Designing a nanobody against a bacterial protein-tyrosine-phosphatase

The starting design is a nanobody (VHH) that sits on a mostly helical face of a protein-tyrosine-phosphatase from the Terrabacteria group.

Target sequence: MSVQVIYPDDVWWLVPEKLAGMSRPPLEDLPQLYQAGMRGIVSVMDEPSGIEEYKKEGFQALWLPITGGKPPTVEQVKQFVQFAEPLIENNRPVVVHCTSGNRRTGTLLAAYLIAKGENLEKAIALVQEVRPTAELRDVQKQFLFDLPQLLN

Starting nanobody: QVQLQESGGGLVQPGSSLRLSCAASGFTFSLYAMHWVRQAPGKGPEWVSIISLLGGSTNYATSVKGRFSISRDNPSKTLYLQMNSLRPEDSAVYYCARSKGLSGPGSSSLDAVDYRGQGTQVTVSS

Structure prediction before any mutation:
Amino acid sequence: MSVQVIYPDDVWWLVPEKLAGMSRPPLEDLPQLYQAGMRGIVSVMDEPSGIEEYKKEGFQALWLPITGGKPPTVEQVKQFVQFAEPLIENNRPVVVHCTSGNRRTGTLLAAYLIAKGENLEKAIALVQEVRPTAELRDVQKQFLFDLPQLLN
Amino acid sequence: QVQLQESGGGLVQPGSSLRLSCAASGFTFSLYAMHWVRQAPGKGPEWVSIISLLGGSTNYATSVKGRFSISRDNPSKTLYLQMNSLRPEDSAVYYCARSKGLSGPGSSSLDAVDYRGQGTQVTVSS
């Protein structure tokens, strides 16, 4: 008989069953995260990211280091989209984490929506709705405002 | 596996309204901007409208702006086109289409779509 495994409580879904954020997962939580169904992990921490440990646990892993308090680069947004889209379309959910799973994670996830063509205010509003503690800093909001023109 | 099924076309008189629907399946509908494209007899395809993933941005071809309204319902995976004040020059096969890649919401390029349905005929004549 199979046992249904649920996601750790800190996983928050921008797009249900497809795309999520969280704080940095403790190593002991990685098997639970995998068994619940997560398949991709993106670390945006600006220090050694644990990427090799994620791969050992069976995840597809990507490291996009972002300095605390700063936005991603346009190239990092493109790399994230290129990594995440094939996974999502093959029912392999993706989670993004920084330390707290708030500002850097929320900025990259909002950037994803904007890169896919969404309106700035709607993108930020969705992130804040699903993660109320993701209060983006002014430099992060400015990056998101500029992003559509930078992608053109 | 990507399927787009248009419906709601028909024969109507000038000044009438029609509402087109497009049922989507086989992909994560809420992660794609969606378009309407049309093709009249003897003409090339013409981009009509785009709507962003969450509906926060829309844009229209100049020829339909103010008369047509694009909308979507992500839970039901359905795209809509409300067409008001129809004119004979609106007669065409209308296609629902999915945006590819990093295409922005202001794109009017037919190269910005990767899949479209089989279309629904709209005929406006007295």

Every structure and outcome here is computed, and none has been confirmed by experiment. Numbering runs sequentially along each chain.

In CDR1, T28 rests against target K18, L31 lies against target V15 and I88, and Y32 hydrogen-bonds to target E89. CDR2 gathers around target E118, bonding to it through S52 and the backbones of L53, L54 and G56. In CDR3, L102 meets target V81 and A115, and P105 meets target G117. This design is our first baseline, the best so far, on which mutants are built.

1. What happens with F27K/L54K? The mutant scores far below the baseline. F27 only grazed target E89, whereas L54 lay against target E118, K122 and L126. No reliable pose emerges, but a lysine at 54 plausibly clashes in charge with target K122.

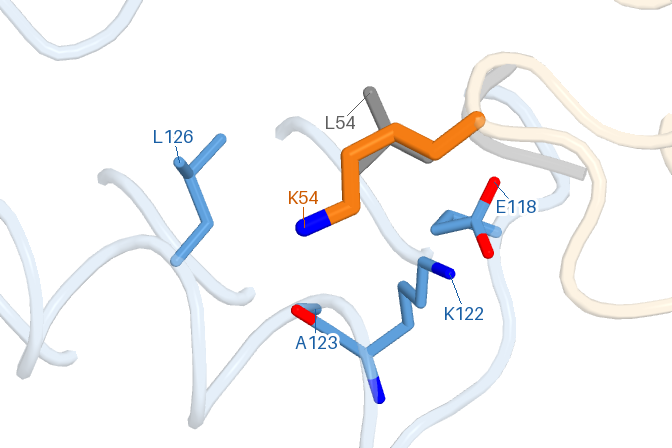
L54K is laid onto the baseline pose near target E118, K122 and L126, with the old side chain gray, the new one orange and target residues blue. Here and below, any dashes link polar atoms that lie close in one sampled model; the description keeps to bonds found in a majority of the models.

2. What about the small polar pair L53S/L54N? The calculation strongly disfavors it and cannot place it with confidence. The leucines covered target K116, G117, E118, K122 and L126, and shorter polar side chains probably leave much of that surface exposed.

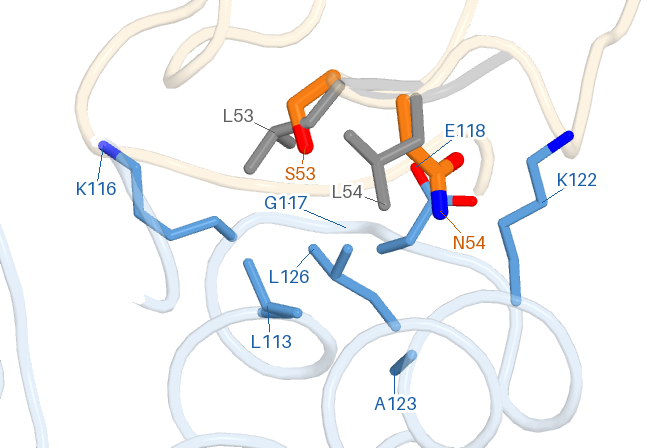
L53S/L54N is overlaid on the baseline pose beside target K116, E118 and L126.

3. How does G56K/L102I/P105R fare? It is expected to be a much weaker binder, and its position is uncertain. G56 and P105 sat close to target E118 and G117, where long cationic side chains may not fit. Isoleucine also alters the branching beside target V81, so the cause is unresolved.

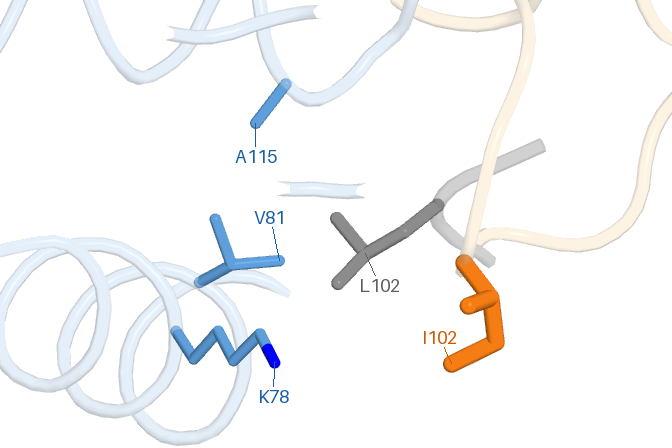
L102I is set on the baseline pose near target K78, V81 and A115.

4. What do the tryptophans of T28W/L53W do? This mutant scores far lower, with no dependable pose. T28 touched target K18, and L53 fitted against target K116 and G117; an indole ring may be too bulky at either site.

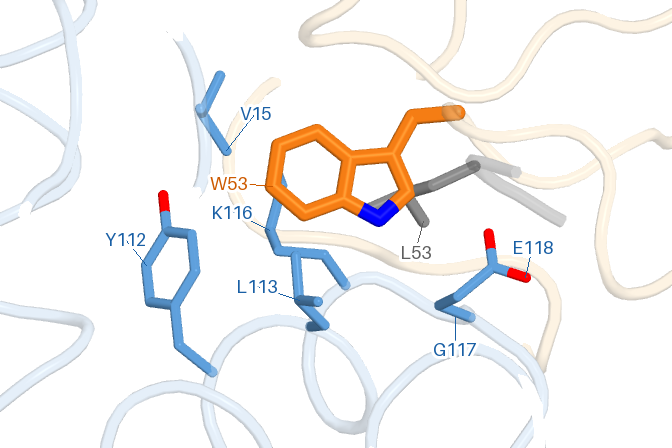
L53W is shown with target Y112, L113, K116 and E118.

5. And T28K/S52N/G56R? It is heavily disfavored, and its new contacts cannot be trusted. The mutations alter S52 and G56, both bonded to target E118, and bring positive charge near target K18 and K122. Either effect could contribute.

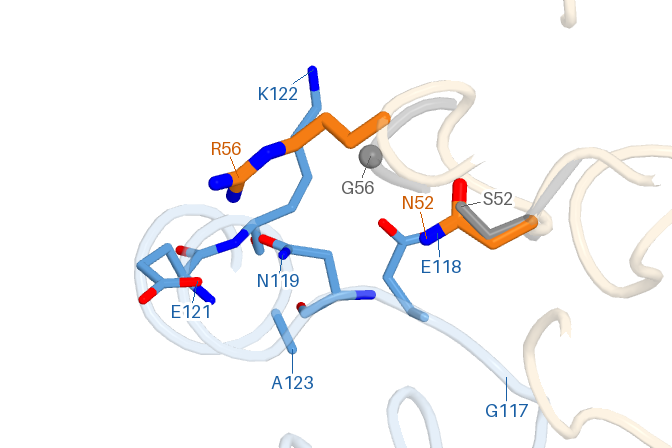
S52N/G56R is placed on the baseline pose around target E118, N119 and K122.

6. Where does L31I/S103G land? It scores above the baseline and replaces it. I31 keeps leucine's contacts with target V15 and I88 and its backbone bond to target K116. S103 scarcely reached the target, but G103 makes a backbone-to-backbone hydrogen bond with target A115, perhaps through glycine's flexibility. T28 also gains target I88 while P105 leaves target G117. Neither mutation can be credited alone.

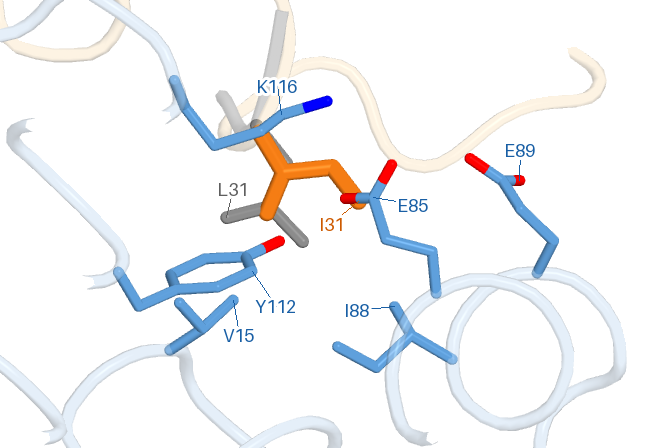
L31I appears among target V15, I88, Y112 and K116.

7. What follows from S52Y/G56K/L102D? Much weaker binding is predicted, without a settled pose. Tyrosine and lysine may crowd target E118, where serine and glycine made hydrogen bonds. Aspartate also puts a charge where L102 brushed the nonpolar target residues V81 and A115.

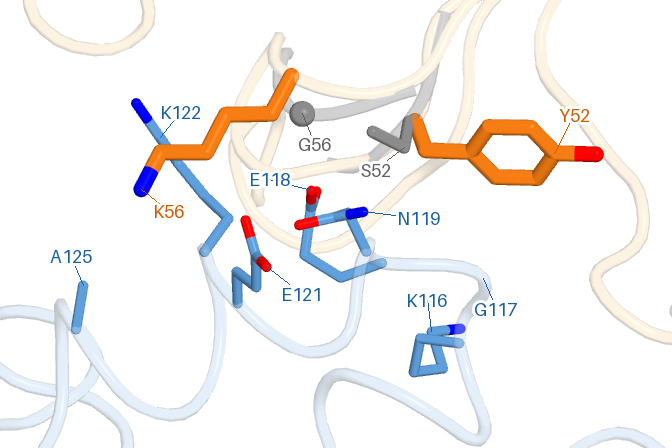
S52Y/G56K is mapped onto the baseline pose near target E118, N119 and K122.

8. How about I31L/L54Y/S57D? The calculation favors it, making it the baseline, with G103 retained. The restored L31 touches target V15, I88 and now Y112, though its bond to target K116 is gone. Y54 lies against target K122 and L126, a sensible setting for a flat ring, and keeps the backbone bond to target E118. D57 hydrogen-bonds to target N119, which serine hardly reached. Elsewhere, T28 and Y32 gain bonds to target E89 and E85 respectively, while L53 loses its bond to target E118. The benefit may be shared among these changes.

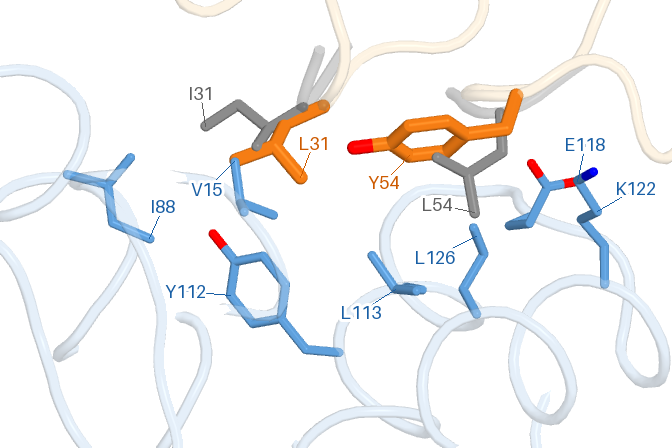
I31L/L54Y is shown with target V15, I88, Y112, K122 and L126.

9. What does T28N/G56Y bring? It scores below the baseline. N28 keeps threonine's bonding to target E89 and adds a bond to target K18. Y56, however, trades the backbone bond to target E118 for contact with target K122. L31 also loses target I88 and Y112, and L53 loses target L113, suggesting that the added polar contact does not repay these losses.

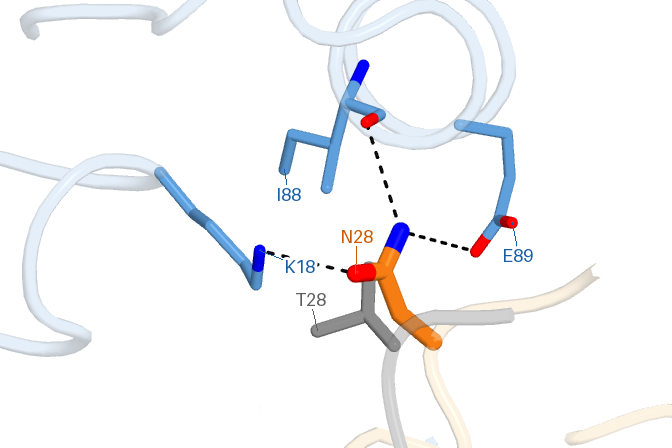
T28N appears beside target K18, I88 and E89.

10. What if CDR1 carries L31G/Y32N? The mutant is strongly disfavored and has no clear placement. Glycine removes the side chain that met target V15, I88 and Y112, and asparagine is probably too short to reproduce tyrosine's bonds to target E85 and E89.

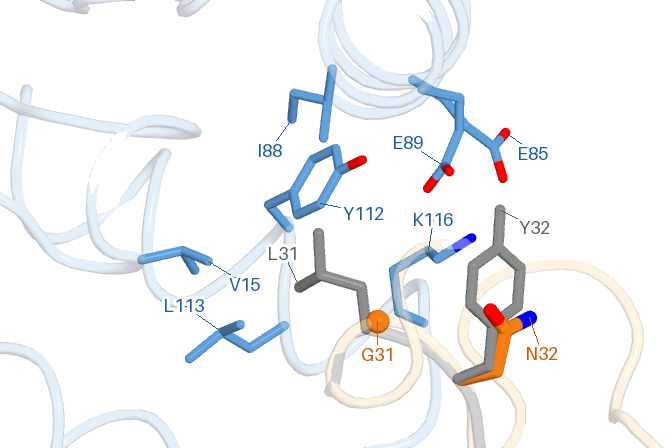
L31G/Y32N is laid over the baseline pose near target E85, I88, E89 and Y112.

11. How does Y54N/G103M compare? It scores far below the baseline, with its pose unresolved. Asparagine likely covers less of target K122 and L126 than the ring did. G103 has no persistent contact in this baseline, though methionine could still distort its loop.

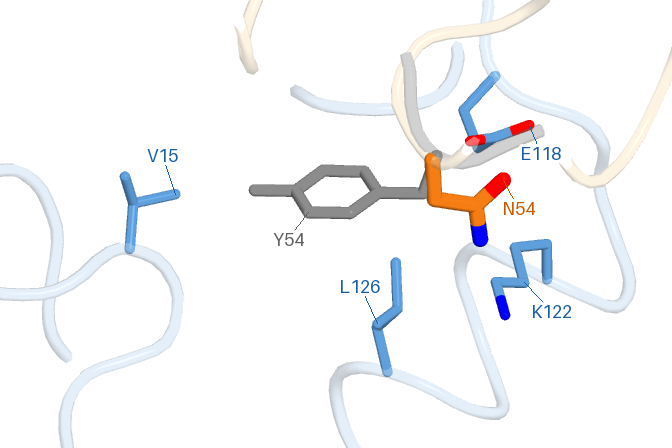
Y54N is superimposed on the baseline pose by target E118, K122 and L126.

12. What comes of L53S/G56F/G101F? A far weaker binder is expected, and no convincing complex forms in the model. Serine gives up the leucine that spanned target L113, K116, G117 and E118. The phenylalanines replace glycines near target E118 and K116, where space may be limited.

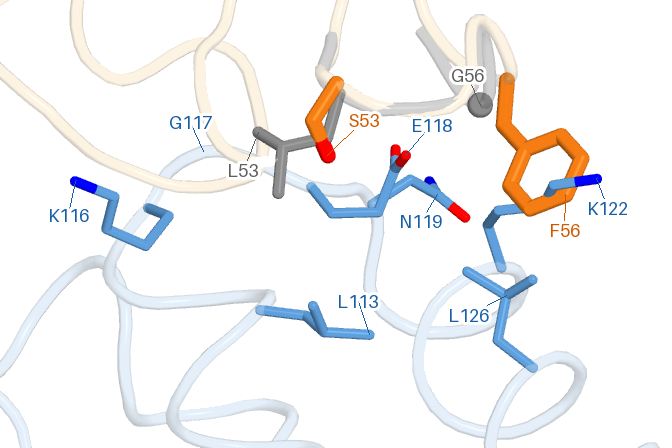
L53S/G56F is drawn on the baseline pose with target L113, E118 and K122.

13. And L53K/L102Y? The calculation disfavors it by a wide margin, leaving its contacts uncertain. Lysine would bring charge to leucine's place beside the nonpolar target L113 and positive target K116. L102 only skimmed target A115 and L151, but tyrosine's bulk may matter too.

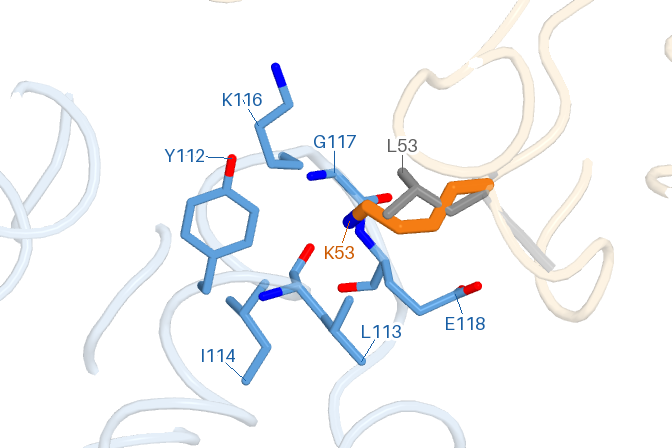
L53K is positioned on the baseline pose among target L113, K116 and E118.

14. What is the effect of S52D/Y54L? It scores far lower and cannot be reliably positioned. S52 hydrogen-bonded to target E118, which an aspartate would probably repel. The ring against target K122 and L126 disappears as well.

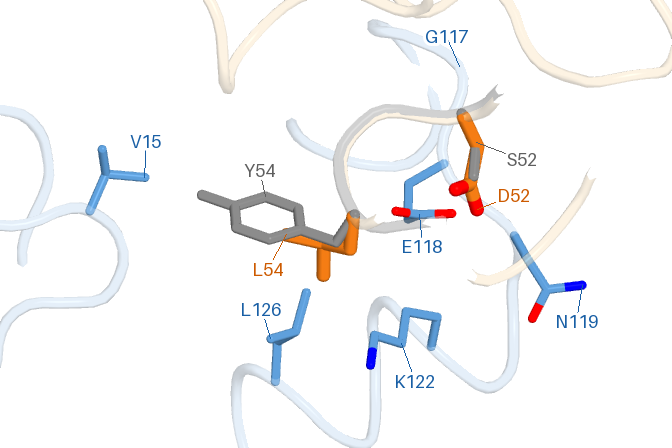
S52D/Y54L is overlaid on the baseline pose near target E118, K122 and L126.

15. Where does L53A/Y54S leave us? It is sharply disfavored, again without a trustworthy pose. As in the second mutant, both side chains shrink, presumably uncovering target L113, K122 and L126.

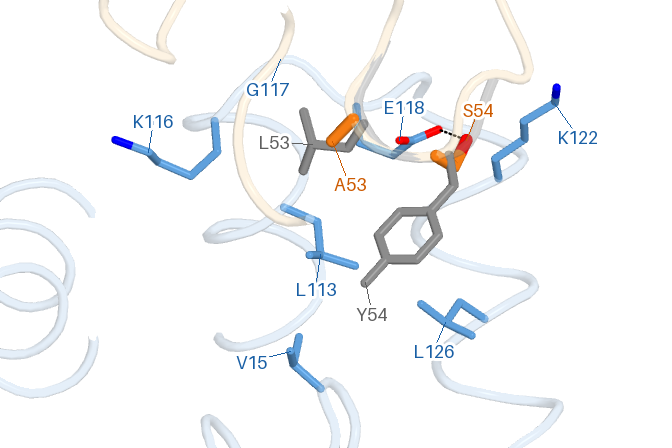
L53A/Y54S is shown with target L113, E118, K122 and L126.

16. What about Y54L/V113I? It is expected to be a much weaker binder. L54 still meets target K122 and L126 and bonds to target E118, and binder position 113 has no lasting contact before or after. Y32 loses its bond to target E85 and its contact with target K116, while L53 swaps packing for a backbone bond at target E118. Tyrosine at 54 may help seat the whole interface, but these shifts do not fully explain so large a drop.

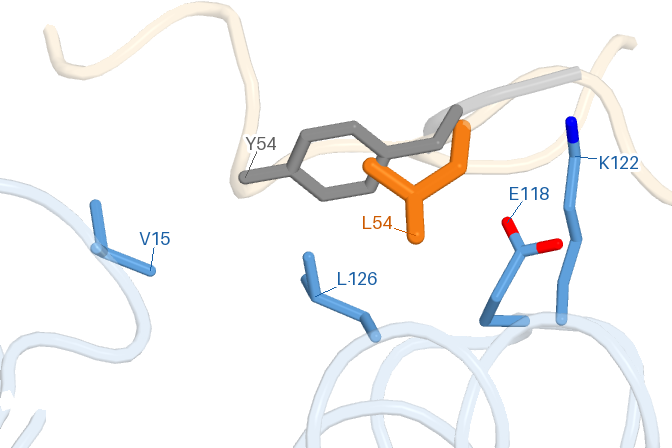
Y54L appears beside target V15, E118, K122 and L126.

17. How does S30V/G56S do? It scores above the baseline and is carried forward. V30, like serine, only brushes target V15. S56 hydrogen-bonds to target E118 through its side chain, where glycine used its backbone, and also touches target K122. Y54 gains packing against target E118. The small hydroxyl at 56 seems the likelier contributor, although no mutant isolates it.

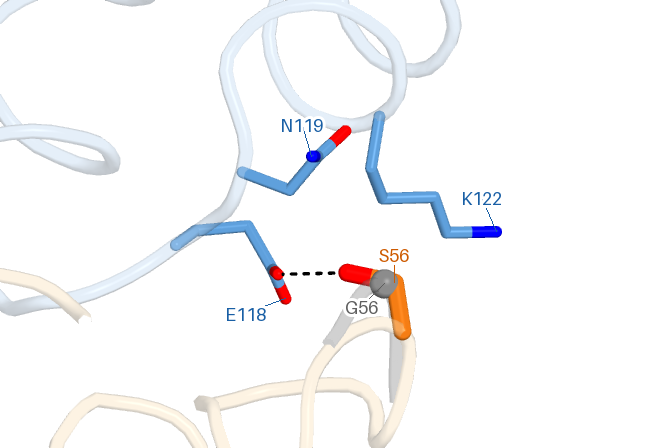
G56S is shown with target E118, N119 and K122.

18. What happens with L31F/S52T/Y54V? The calculation strongly disfavors it and finds no firm placement. Phenylalanine may overfill leucine's spot by target I88 and Y112, threonine adds a methyl group beside target E118, and valine has less reach toward target K122 and L126. Any of these could be responsible.

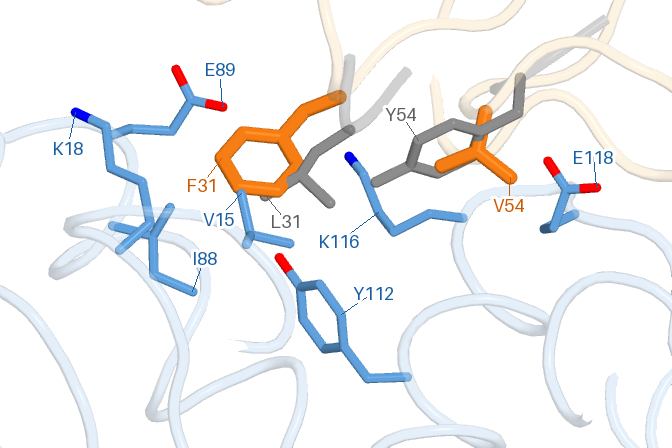
L31F/Y54V appears with target I88, Y112 and E118.

The best design overall is the seventeenth mutant, which differs from the start by S30V/L54Y/G56S/S57D/S103G. It scores far above the starting design, and its interface is confidently predicted.

Final nanobody: QVQLQESGGGLVQPGSSLRLSCAASGFTFVLYAMHWVRQAPGKGPEWVSIISLYGSDTNYATSVKGRFSISRDNPSKTLYLQMNSLRPEDSAVYYCARSKGLGGPGSSSLDAVDYRGQGTQVTVSS

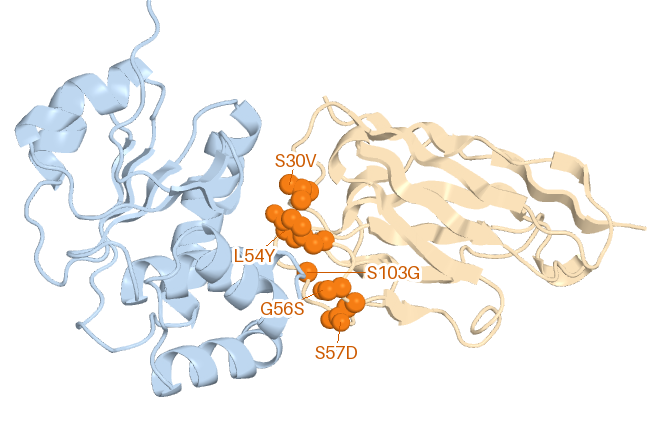
The final complex shows the target in pale blue and the binder in pale orange, with side chains that differ from the start as orange spheres.

So what does this target want? The predictions favor a CDR2 that surrounds target E118 with small hydrogen-bond donors, S52 and S56, and offers D57 to target N119. They favor leucine at 53 against target L113 and K116, and tyrosine at 54 across target K122 and L126. In CDR1, they favor an aliphatic residue at 31 beside target I88 and Y112, with T28 bonding to target E89 and Y32 to target E85 and E89. CDR3 contributes through L102 on target V81, and through P105 and the G103 backbone at target G117.

The predictions disfavor mutants that shrink 31, 32, 53 or 54, add positive charge to CDR2, replace S52, or put bulk at 56. Because every mutation came with others, these preferences are inferred from combinations.